# Reading mutations in an antibody Fv against a PRC-barrel protein

The target is a bacterial PRC-barrel domain-containing protein.

Target sequence: MITEMILLGSTLLNAPVMSIQTGGELARTSTAIIDPSNLSVIAYAVTGPLVHHSNQLIRVADVRELSSIGLIIDSSDEFVIPEDIIKLQSIYELHFDILGMPVIDQKKKKLGKVIDYTVETGGFVVQQLTVKRPLLRSLNDTELLIHRSQIVEINNHEIVVHSEVSVPEPKRHEVSGSYVNPFRGSAKPAPESVNQSNR

Starting Fv, with each chain numbered sequentially: VH: EVQLVQSGAEVKKPGSSVKVSCKASGGSFRNSAISWVRQAPGQGLEWMGAIMLIVLIANYAQKFQGRVTITADESTSTAYMELSSLRSEDTAVYYCARNYLSDNYFQYWGQGTLVTVSS VL: NFMLTQPHSVSESPGKTVTISCTRSSGKIRNYYVQWYQQRPGSAPTTVIYENNKRYSGVPDRFSGSIDSSSNSASLTISGLKTEDEADYYCQSPDDSGTYIIFGGGTKLTVL

Computed backbone of the complex, before any changes:
Amino acid sequence: MITEMILLGSTLLNAPVMSIQTGGELARTSTAIIDPSNLSVIAYAVTGPLVHHSNQLIRVADVRELSSIGLIIDSSDEFVIPEDIIKLQSIYELHFDILGMPVIDQKKKKLGKVIDYTVETGGFVVQQLTVKRPLLRSLNDTELLIHRSQIVEINNHEIVVHSEVSVPEPKRHEVSGSYVNPFRGSAKPAPESVNQSNR
Amino acid sequence: EVQLVQSGAEVKKPGSSVKVSCKASGGSFRNSAISWVRQAPGQGLEWMGAIMLIVLIANYAQKFQGRVTITADESTSTAYMELSSLRSEDTAVYYCARNYLSDNYFQYWGQGTLVTVSS
Amino acid sequence: NFMLTQPHSVSESPGKTVTISCTRSSGKIRNYYVQWYQQRPGSAPTTVIYENNKRYSGVPDRFSGSIDSSSNSASLTISGLKTEDEADYYCQSPDDSGTYIIFGGGTKLTVL
Repeated sequence: MITEMILLGSTLLNAPVMSIQTGGELARTSTAIIDPSNLSVIAYAVTGPLVHHSNQLIRVADVRELSSIGLIIDSSDEFVIPEDIIKLQSIYELHFDILGMPVIDQKKKKLGKVIDYTVETGGFVVQQLTVKRPLLRSLNDTELLIHRSQIVEINNHEIVVHSEVSVPEPKRHEVSGSYVNPFRGSAKPAPESVNQSNR
Repeated sequence: EVQLVQSGAEVKKPGSSVKVSCKASGGSFRNSAISWVRQAPGQGLEWMGAIMLIVLIANYAQKFQGRVTITADESTSTAYMELSSLRSEDTAVYYCARNYLSDNYFQYWGQGTLVTVSS
Repeated sequence: NFMLTQPHSVSESPGKTVTISCTRSSGKIRNYYVQWYQQRPGSAPTTVIYENNKRYSGVPDRFSGSIDSSSNSASLTISGLKTEDEADYYCQSPDDSGTYIIFGGGTKLTVL
């Protein structure tokens, strides 16, 4: 069993997938395959010169160990394609990508876009979303943390959260105004009319 | 300065065992795998097995399964290879080689340990 | 059964170019990383090329690695040969299961 800890989802992207046999890299993760119905990461897509199908994945159930430098699996025999596993295929074909998804409240107020999330590694469950707020009258680059329990609905276009999340809590955001997001990849608001693929 | 320093040459009788050590200095021991590679006189390189130090799981080449044991001691930053039931064909130079995890090549090699099995 | 086959020896004059081949007996060469090691007499091997075509630190750019899927082989190419390039060269790749590390038989390069 993998040791339970909380990691940023971005830490597990472009991460080495290593062979337990040699400690060498077999592939790198490219995209997390997340089931939107329960916010579980079930697989990671993999890339590299040794990956021959554009849709090859590793299932999180096959990860033997999670280290600070990446994921450890037995060997490349653990690579699968979605067509071989019915549940994996059905989730993979949703083409759900949590990163960049618009977040709104129940009153349709735009709260921002997902820039990262946390994963609890004991079950690979998404715990919190990090949402980059659009530029507002506050003039601060602030991030909103949304726990999974605050999510009302996820559809192909947006994540809907409880309206109490949209009530300003300026002290929390402004107290973290010395926020140095350690991953700094989320400084810019995205255009509002992002069109996600409908499947 | 990362170095791998191996134990000294050994002369052994057939049927006995040998245990070669490989002490690592510098760098992160835990974030490495250690392989053992041998080279018989006038012959090529032959991989015997490896140990992945972060999980302490060893993997052995099929030819040596049952005769080789690879272990490590993190407190001394030392890996070991023990080869049992020695034969004259086991006369070789034995190297340890180290790769950082996720790298697919050996960054460092030990100086080699000559093991001679006299008949 | 599984083998990486190299020529036993190659020779060439200083300043010329030599190519050392490494042919995979089963599985597709492009499915596995290939490394190249240089070994001088009495010394441990050193890395020249890793992950098919990347030069190890300090290796001159006259050393290059390549893959040819049609012949199921990898190649180490050394241009502008120097007498100091005289050594044994080994390719290395995993077997078809990805479980075992396999070395080629080695190629003795002589620079005349």

All structures and changes in binding described here are computed predictions, and none has been checked by experiment.

## 1. What do heavy N99G and light R30T do together?

Prediction: The pair is expected to hurt. Heavy N99, in CDR-H3, lies at the edge of the target's T22–G24 loop, while light R30, in CDR-L1, grazes target P49, L50 and H52. With both side chains cut back, the Fv cannot be placed reliably, so neither mutation can be singled out. The starting design remains the current lead.

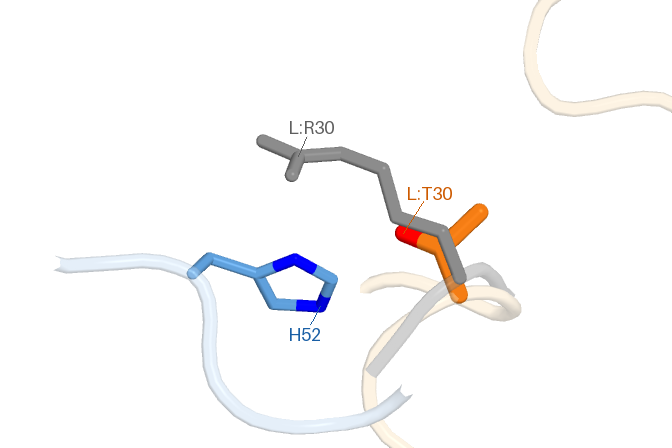
Light R30T is shown near target H52, with the old side chain gray, the new one orange and the target blue. Here and below, any dashes link polar atoms that lie close in one sampled model; the text counts only contacts that most of the models share.

## 2. How does a mutant with heavy M52N and L101D fare?

Prediction: It comes out behind. Heavy M52, in CDR-H2, rests against target I20, G23 and I72, and heavy L101, in CDR-H3, against target G23 and I69. The mutant has no dependable binding geometry. A polar amide and a charged carboxylate are probably poor partners for this isoleucine-rich surface, and neither is kept.

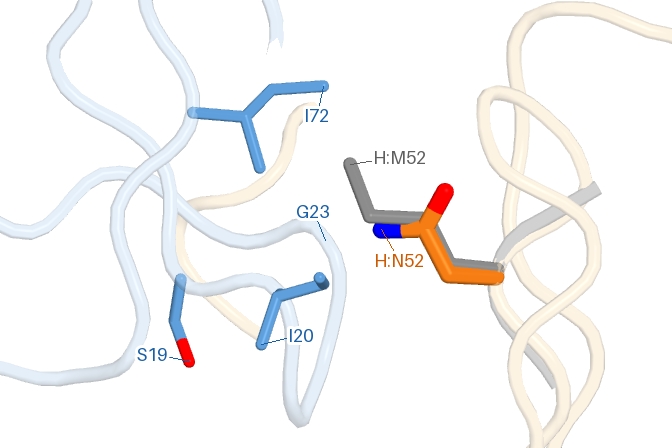
Heavy M52N is overlaid on the earlier complex beside target S19, I20, G23 and I72.

## 3. What happens with heavy N99H and D103F?

Prediction: The modelled interface deteriorates, and the pair is dropped. Both original CDR-H3 residues make only faint contact around target G23 and G24. Rings at these positions may crowd the target loop, though the mutant's placement is too uncertain to show it.

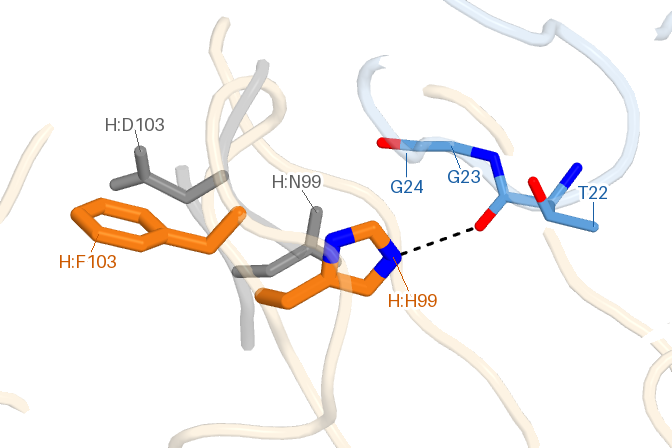
Heavy N99H and D103F appear with target T22, G23 and G24.

## 4. What is the effect of heavy D103S with light Y100I?

Prediction: The predicted effect is positive, and this mutant becomes the current lead. Heavy S103 only skims the target loop, much as the aspartate does, but it removes a negative charge near target E25. In CDR-L3, light Y100 has no lasting contact, whereas I100 hydrogen bonds through its backbone to target Q21.

CDR-H2 adjusts too. Heavy I54 meets target S67, heavy I57 meets target E65, and heavy N59 trades its contacts with target Q21 for a hydrogen bond to the backbone of target I20. Heavy N104, in CDR-H3, loses its packing against target E25. Reduced charge repulsion or a better-seated CDR-L3 could each explain the gain.

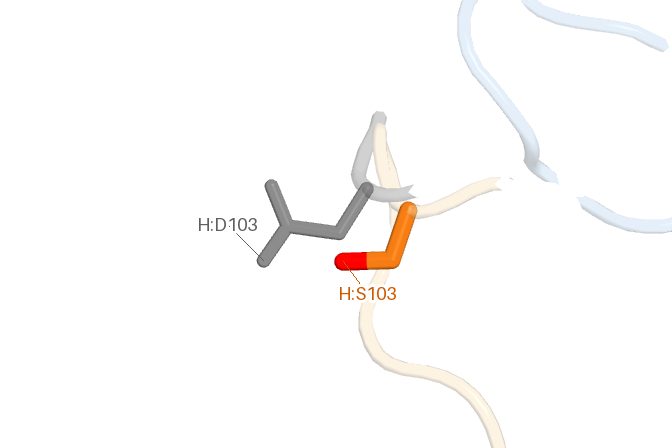
Heavy D103S is shown with no target residue close enough to draw.

## 5. Where do light R30S and I101N leave the design?

Prediction: They leave it behind the current lead in the prediction. In the lead, light R30 leans on target H52 and bonds to it through the backbone; serine keeps only the bond. Light I101, in CDR-L3, sits against target T22, which asparagine hardly reaches.

The Fv also shifts, and among other changes heavy S102 loses a backbone hydrogen bond with target E25. Losing the nonpolar cover over target T22 is a plausible cause, but this pair does not isolate it.

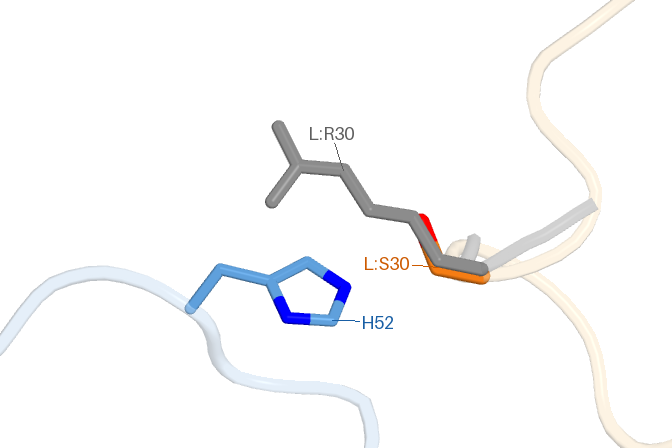
Light R30S is shown by target H52, with the old binder overlaid on the new complex.

## 6. How does the interface respond to heavy S103T and N104K?

Prediction: The modelled interface deteriorates sharply. In the current lead, heavy N104 lies against target G24 and hydrogen bonds to the backbone of target E25, with heavy S103 loosely alongside. The mutant finds no convincing placement. A long lysine may be unable to reproduce that close-range bond, and threonine's extra methyl group may add crowding.

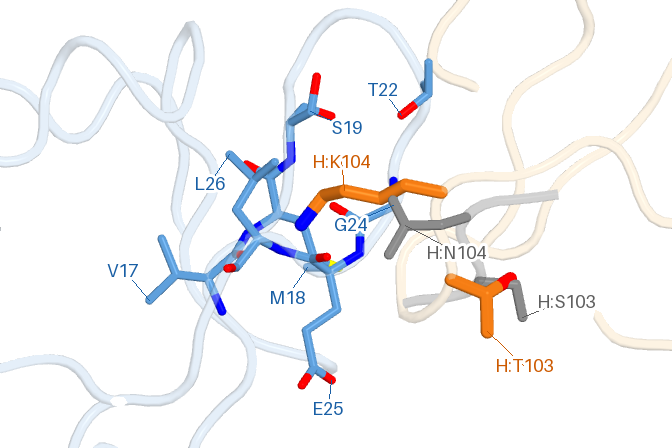
Heavy S103T and N104K are overlaid on the earlier complex among target residues including M18, T22, G24 and E25.

## 7. What does heavy N99G do on its own?

Prediction: It is expected to hurt a great deal. In the current lead, heavy N99 hydrogen bonds to the backbone of target T22. Glycine has no side chain to do this, and the resulting complex cannot be modelled with confidence. Here the loss belongs to a single mutation, which probably both removes an anchor and loosens CDR-H3. That reading fits mutants 1 and 3, which also give up this asparagine.

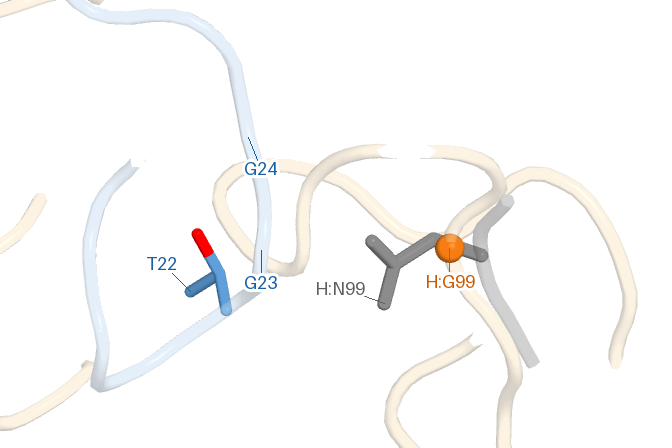
Heavy N99G is overlaid on the earlier complex next to target T22, G23 and G24.

## 8. What follows from heavy I54Y?

Prediction: The mutant comes out ahead and is carried forward as the current lead. Isoleucine at this CDR-H2 position contacts target S67, whereas tyrosine spans target E65, S67 and I72. Its broad ring and polar tip seem to suit a strand surface that mixes polar and nonpolar groups.

Elsewhere, heavy N59 and light T99 settle against target Q21. Heavy N31 and I57 let go of target I69 and E65, respectively, and heavy N59 loses its bond to target I20, but the balance is favorable.

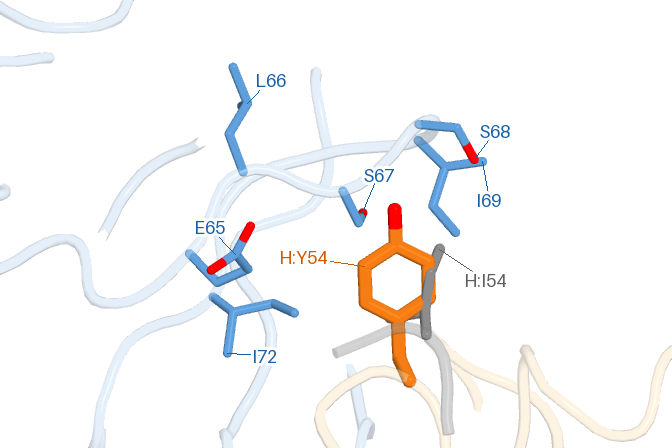
Heavy I54Y is shown with target E65 through I69 and I72.

## 9. How do heavy N104I and light S97K compare with the current lead?

Prediction: Their predicted effect is strongly negative. Heavy I104 loses the asparagine's contact with target G24, and its hydrocarbon side chain cannot bond to the backbone of target E25. Light K97, in CDR-L3, exchanges a backbone hydrogen bond to target S75 for bonding to target S76 and a salt bridge with target D77. Taken with mutant 6, this suggests that heavy N104 matters more than the new charge pair.

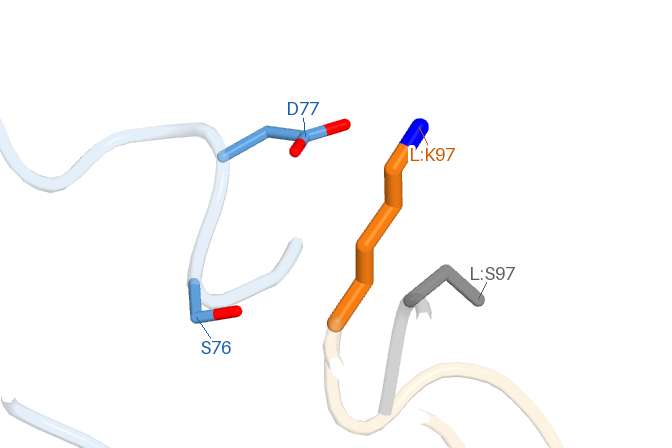
Light S97K is shown by target S76 and D77, with the old binder overlaid on the new complex.

## 10. What comes of light G98S?

Prediction: The modelled interface is essentially unchanged, so the current lead keeps its glycine. Either residue at this CDR-L3 position only brushes target S19 and Q21. The added hydroxyl group appears to fit without finding a useful partner.

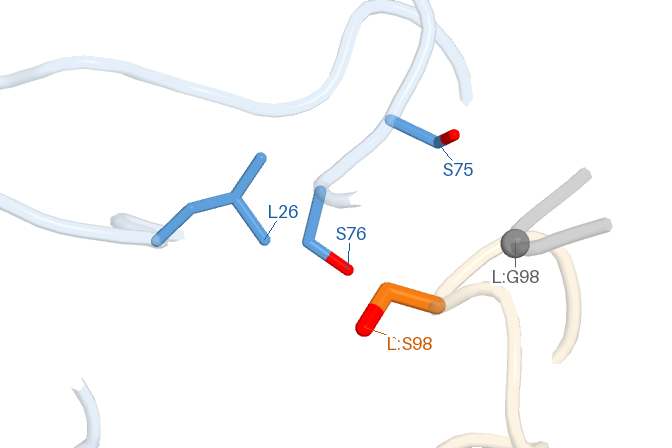
Light G98S appears with target L26, S75 and S76.

## 11. What happens when heavy S102T joins light R30K?

Prediction: The mutant falls far behind in the prediction. Heavy S102, in CDR-H3, nestles against target P16 and M18 and pairs its backbone with those of target G23 and E25. Threonine retains only the contact with target P16, the Fv moves, and heavy N99 loses its bond to target T22.

Light K30 preserves the arginine's contacts with target H52. Suspicion therefore falls on threonine, whose branched side chain may keep the two backbones apart.

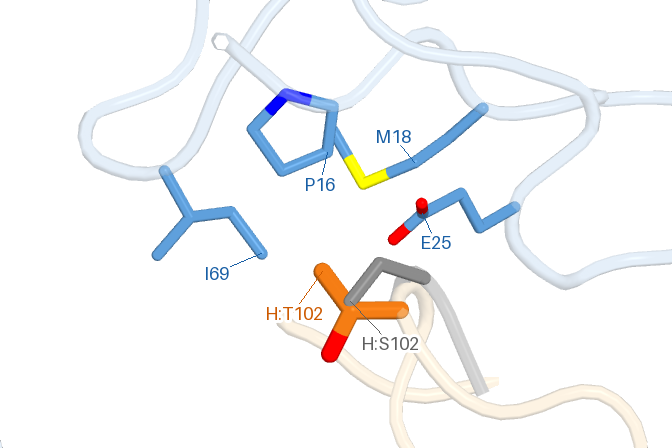
Heavy S102T is shown with target P16, M18, E25 and I69, with the old binder overlaid on the new complex.

## 12. How do light R30M and Y32Q fare?

Prediction: These CDR-L1 mutations are expected to help, and both enter the current lead. Light M30 gives up the arginine's hold on target H52 and makes only glancing contact. Light Q32 stays peripheral like the tyrosine, near target L26 and L50.

These local contacts do not explain the gain, which may be indirect. The backbones of light D96 and S97 now hydrogen bond with target S76, and heavy N31 regains target I69, although heavy N104 eases off target G24.

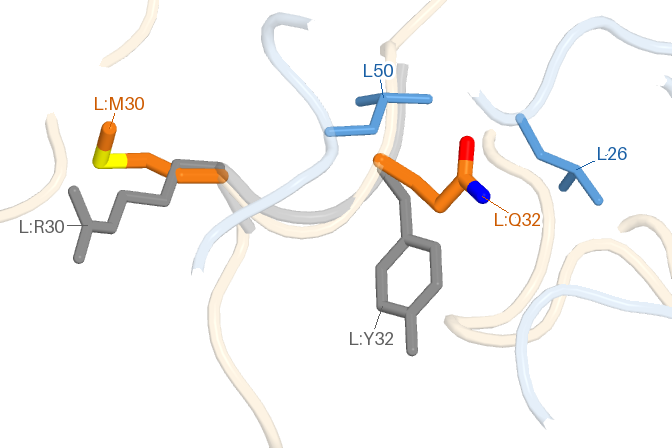
Light R30M and Y32Q are shown near target L26 and L50, with the old binder overlaid on the new complex.

## 13. What is the effect of heavy Y54H with light I100T?

Prediction: The predicted effect is negative and large. Heavy Y54 covers target E65, S67 and I72 in the current lead, while light I100 now just grazes target T22. Histidine's smaller, more polar ring may cover that patch less well. With no trustworthy structure for the mutant, however, a cost from threonine remains possible.

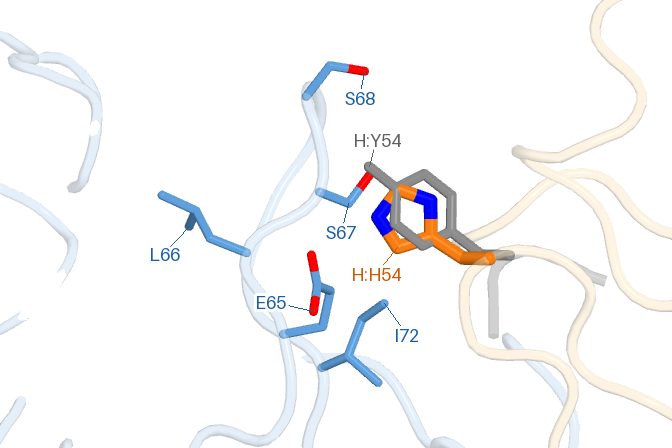
Heavy Y54H appears with target E65 through S68 and I72.

## 14. What do heavy S103E and light T99Q do together?

Prediction: They are expected to hurt considerably and are not kept. Light Q99, in CDR-L3, retains the threonine's contact with target Q21 and adds packing and a hydrogen bond at target S75. Heavy E103 is as loosely engaged as the serine, but heavy N31 and L101 both lose target I69. A negative charge near target E25 may unsettle CDR-H3, which would agree with mutant 4, though neither mutant tests that alone.

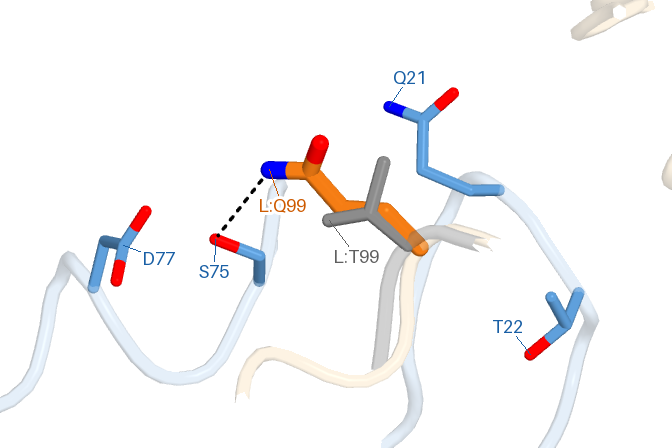
Light T99Q is shown with target Q21, T22, S75 and D77.

## The resulting design

The best design is mutant 12, which carries heavy I54Y and D103S with light R30M, Y32Q and Y100I. It comes out far ahead of the start in the prediction, and its interface is modelled with moderate confidence.

Final Fv: VH: EVQLVQSGAEVKKPGSSVKVSCKASGGSFRNSAISWVRQAPGQGLEWMGAIMLYVLIANYAQKFQGRVTITADESTSTAYMELSSLRSEDTAVYYCARNYLSSNYFQYWGQGTLVTVSS VL: NFMLTQPHSVSESPGKTVTISCTRSSGKIMNQYVQWYQQRPGSAPTTVIYENNKRYSGVPDRFSGSIDSSSNSASLTISGLKTEDEADYYCQSPDDSGTIIIFGGGTKLTVL

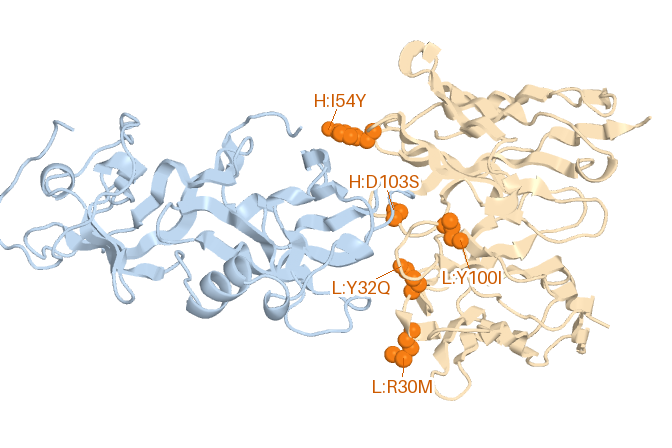
The whole final complex is shown with the target pale blue, the binder pale orange and the side chains that differ from the start as orange spheres.

## What this target wants from a binder

The predictions favor compact polar residues in CDR-H3 that hydrogen bond to the backbone of the target's T22–E25 loop: heavy N99, S102 and N104. Around them, they favor nonpolar side chains at heavy M52, V55, I57 and L101 over target I20, I69 and I72, with tyrosine at heavy 54 spanning the neighboring strands. The evidence is most direct for heavy N99 and Y54, whose positions are each changed alone.

The light chain supports this core with Y33 against target P49 and L50, T99 against target Q21 and I101 against target T22. Backbone hydrogen bonds run from light D96 and S97 to target S76, and from light G98 to target S19 and T22.

The predictions disfavor glycine at heavy 99. Paired mutations also argue, less directly, against added bulk or branching at heavy 102 to 104, negative charge at heavy 103, and polar replacements at heavy 52, heavy 101 or light 101. Extra contacts around target S75–D77 are not expected to make up for disturbing CDR-H3.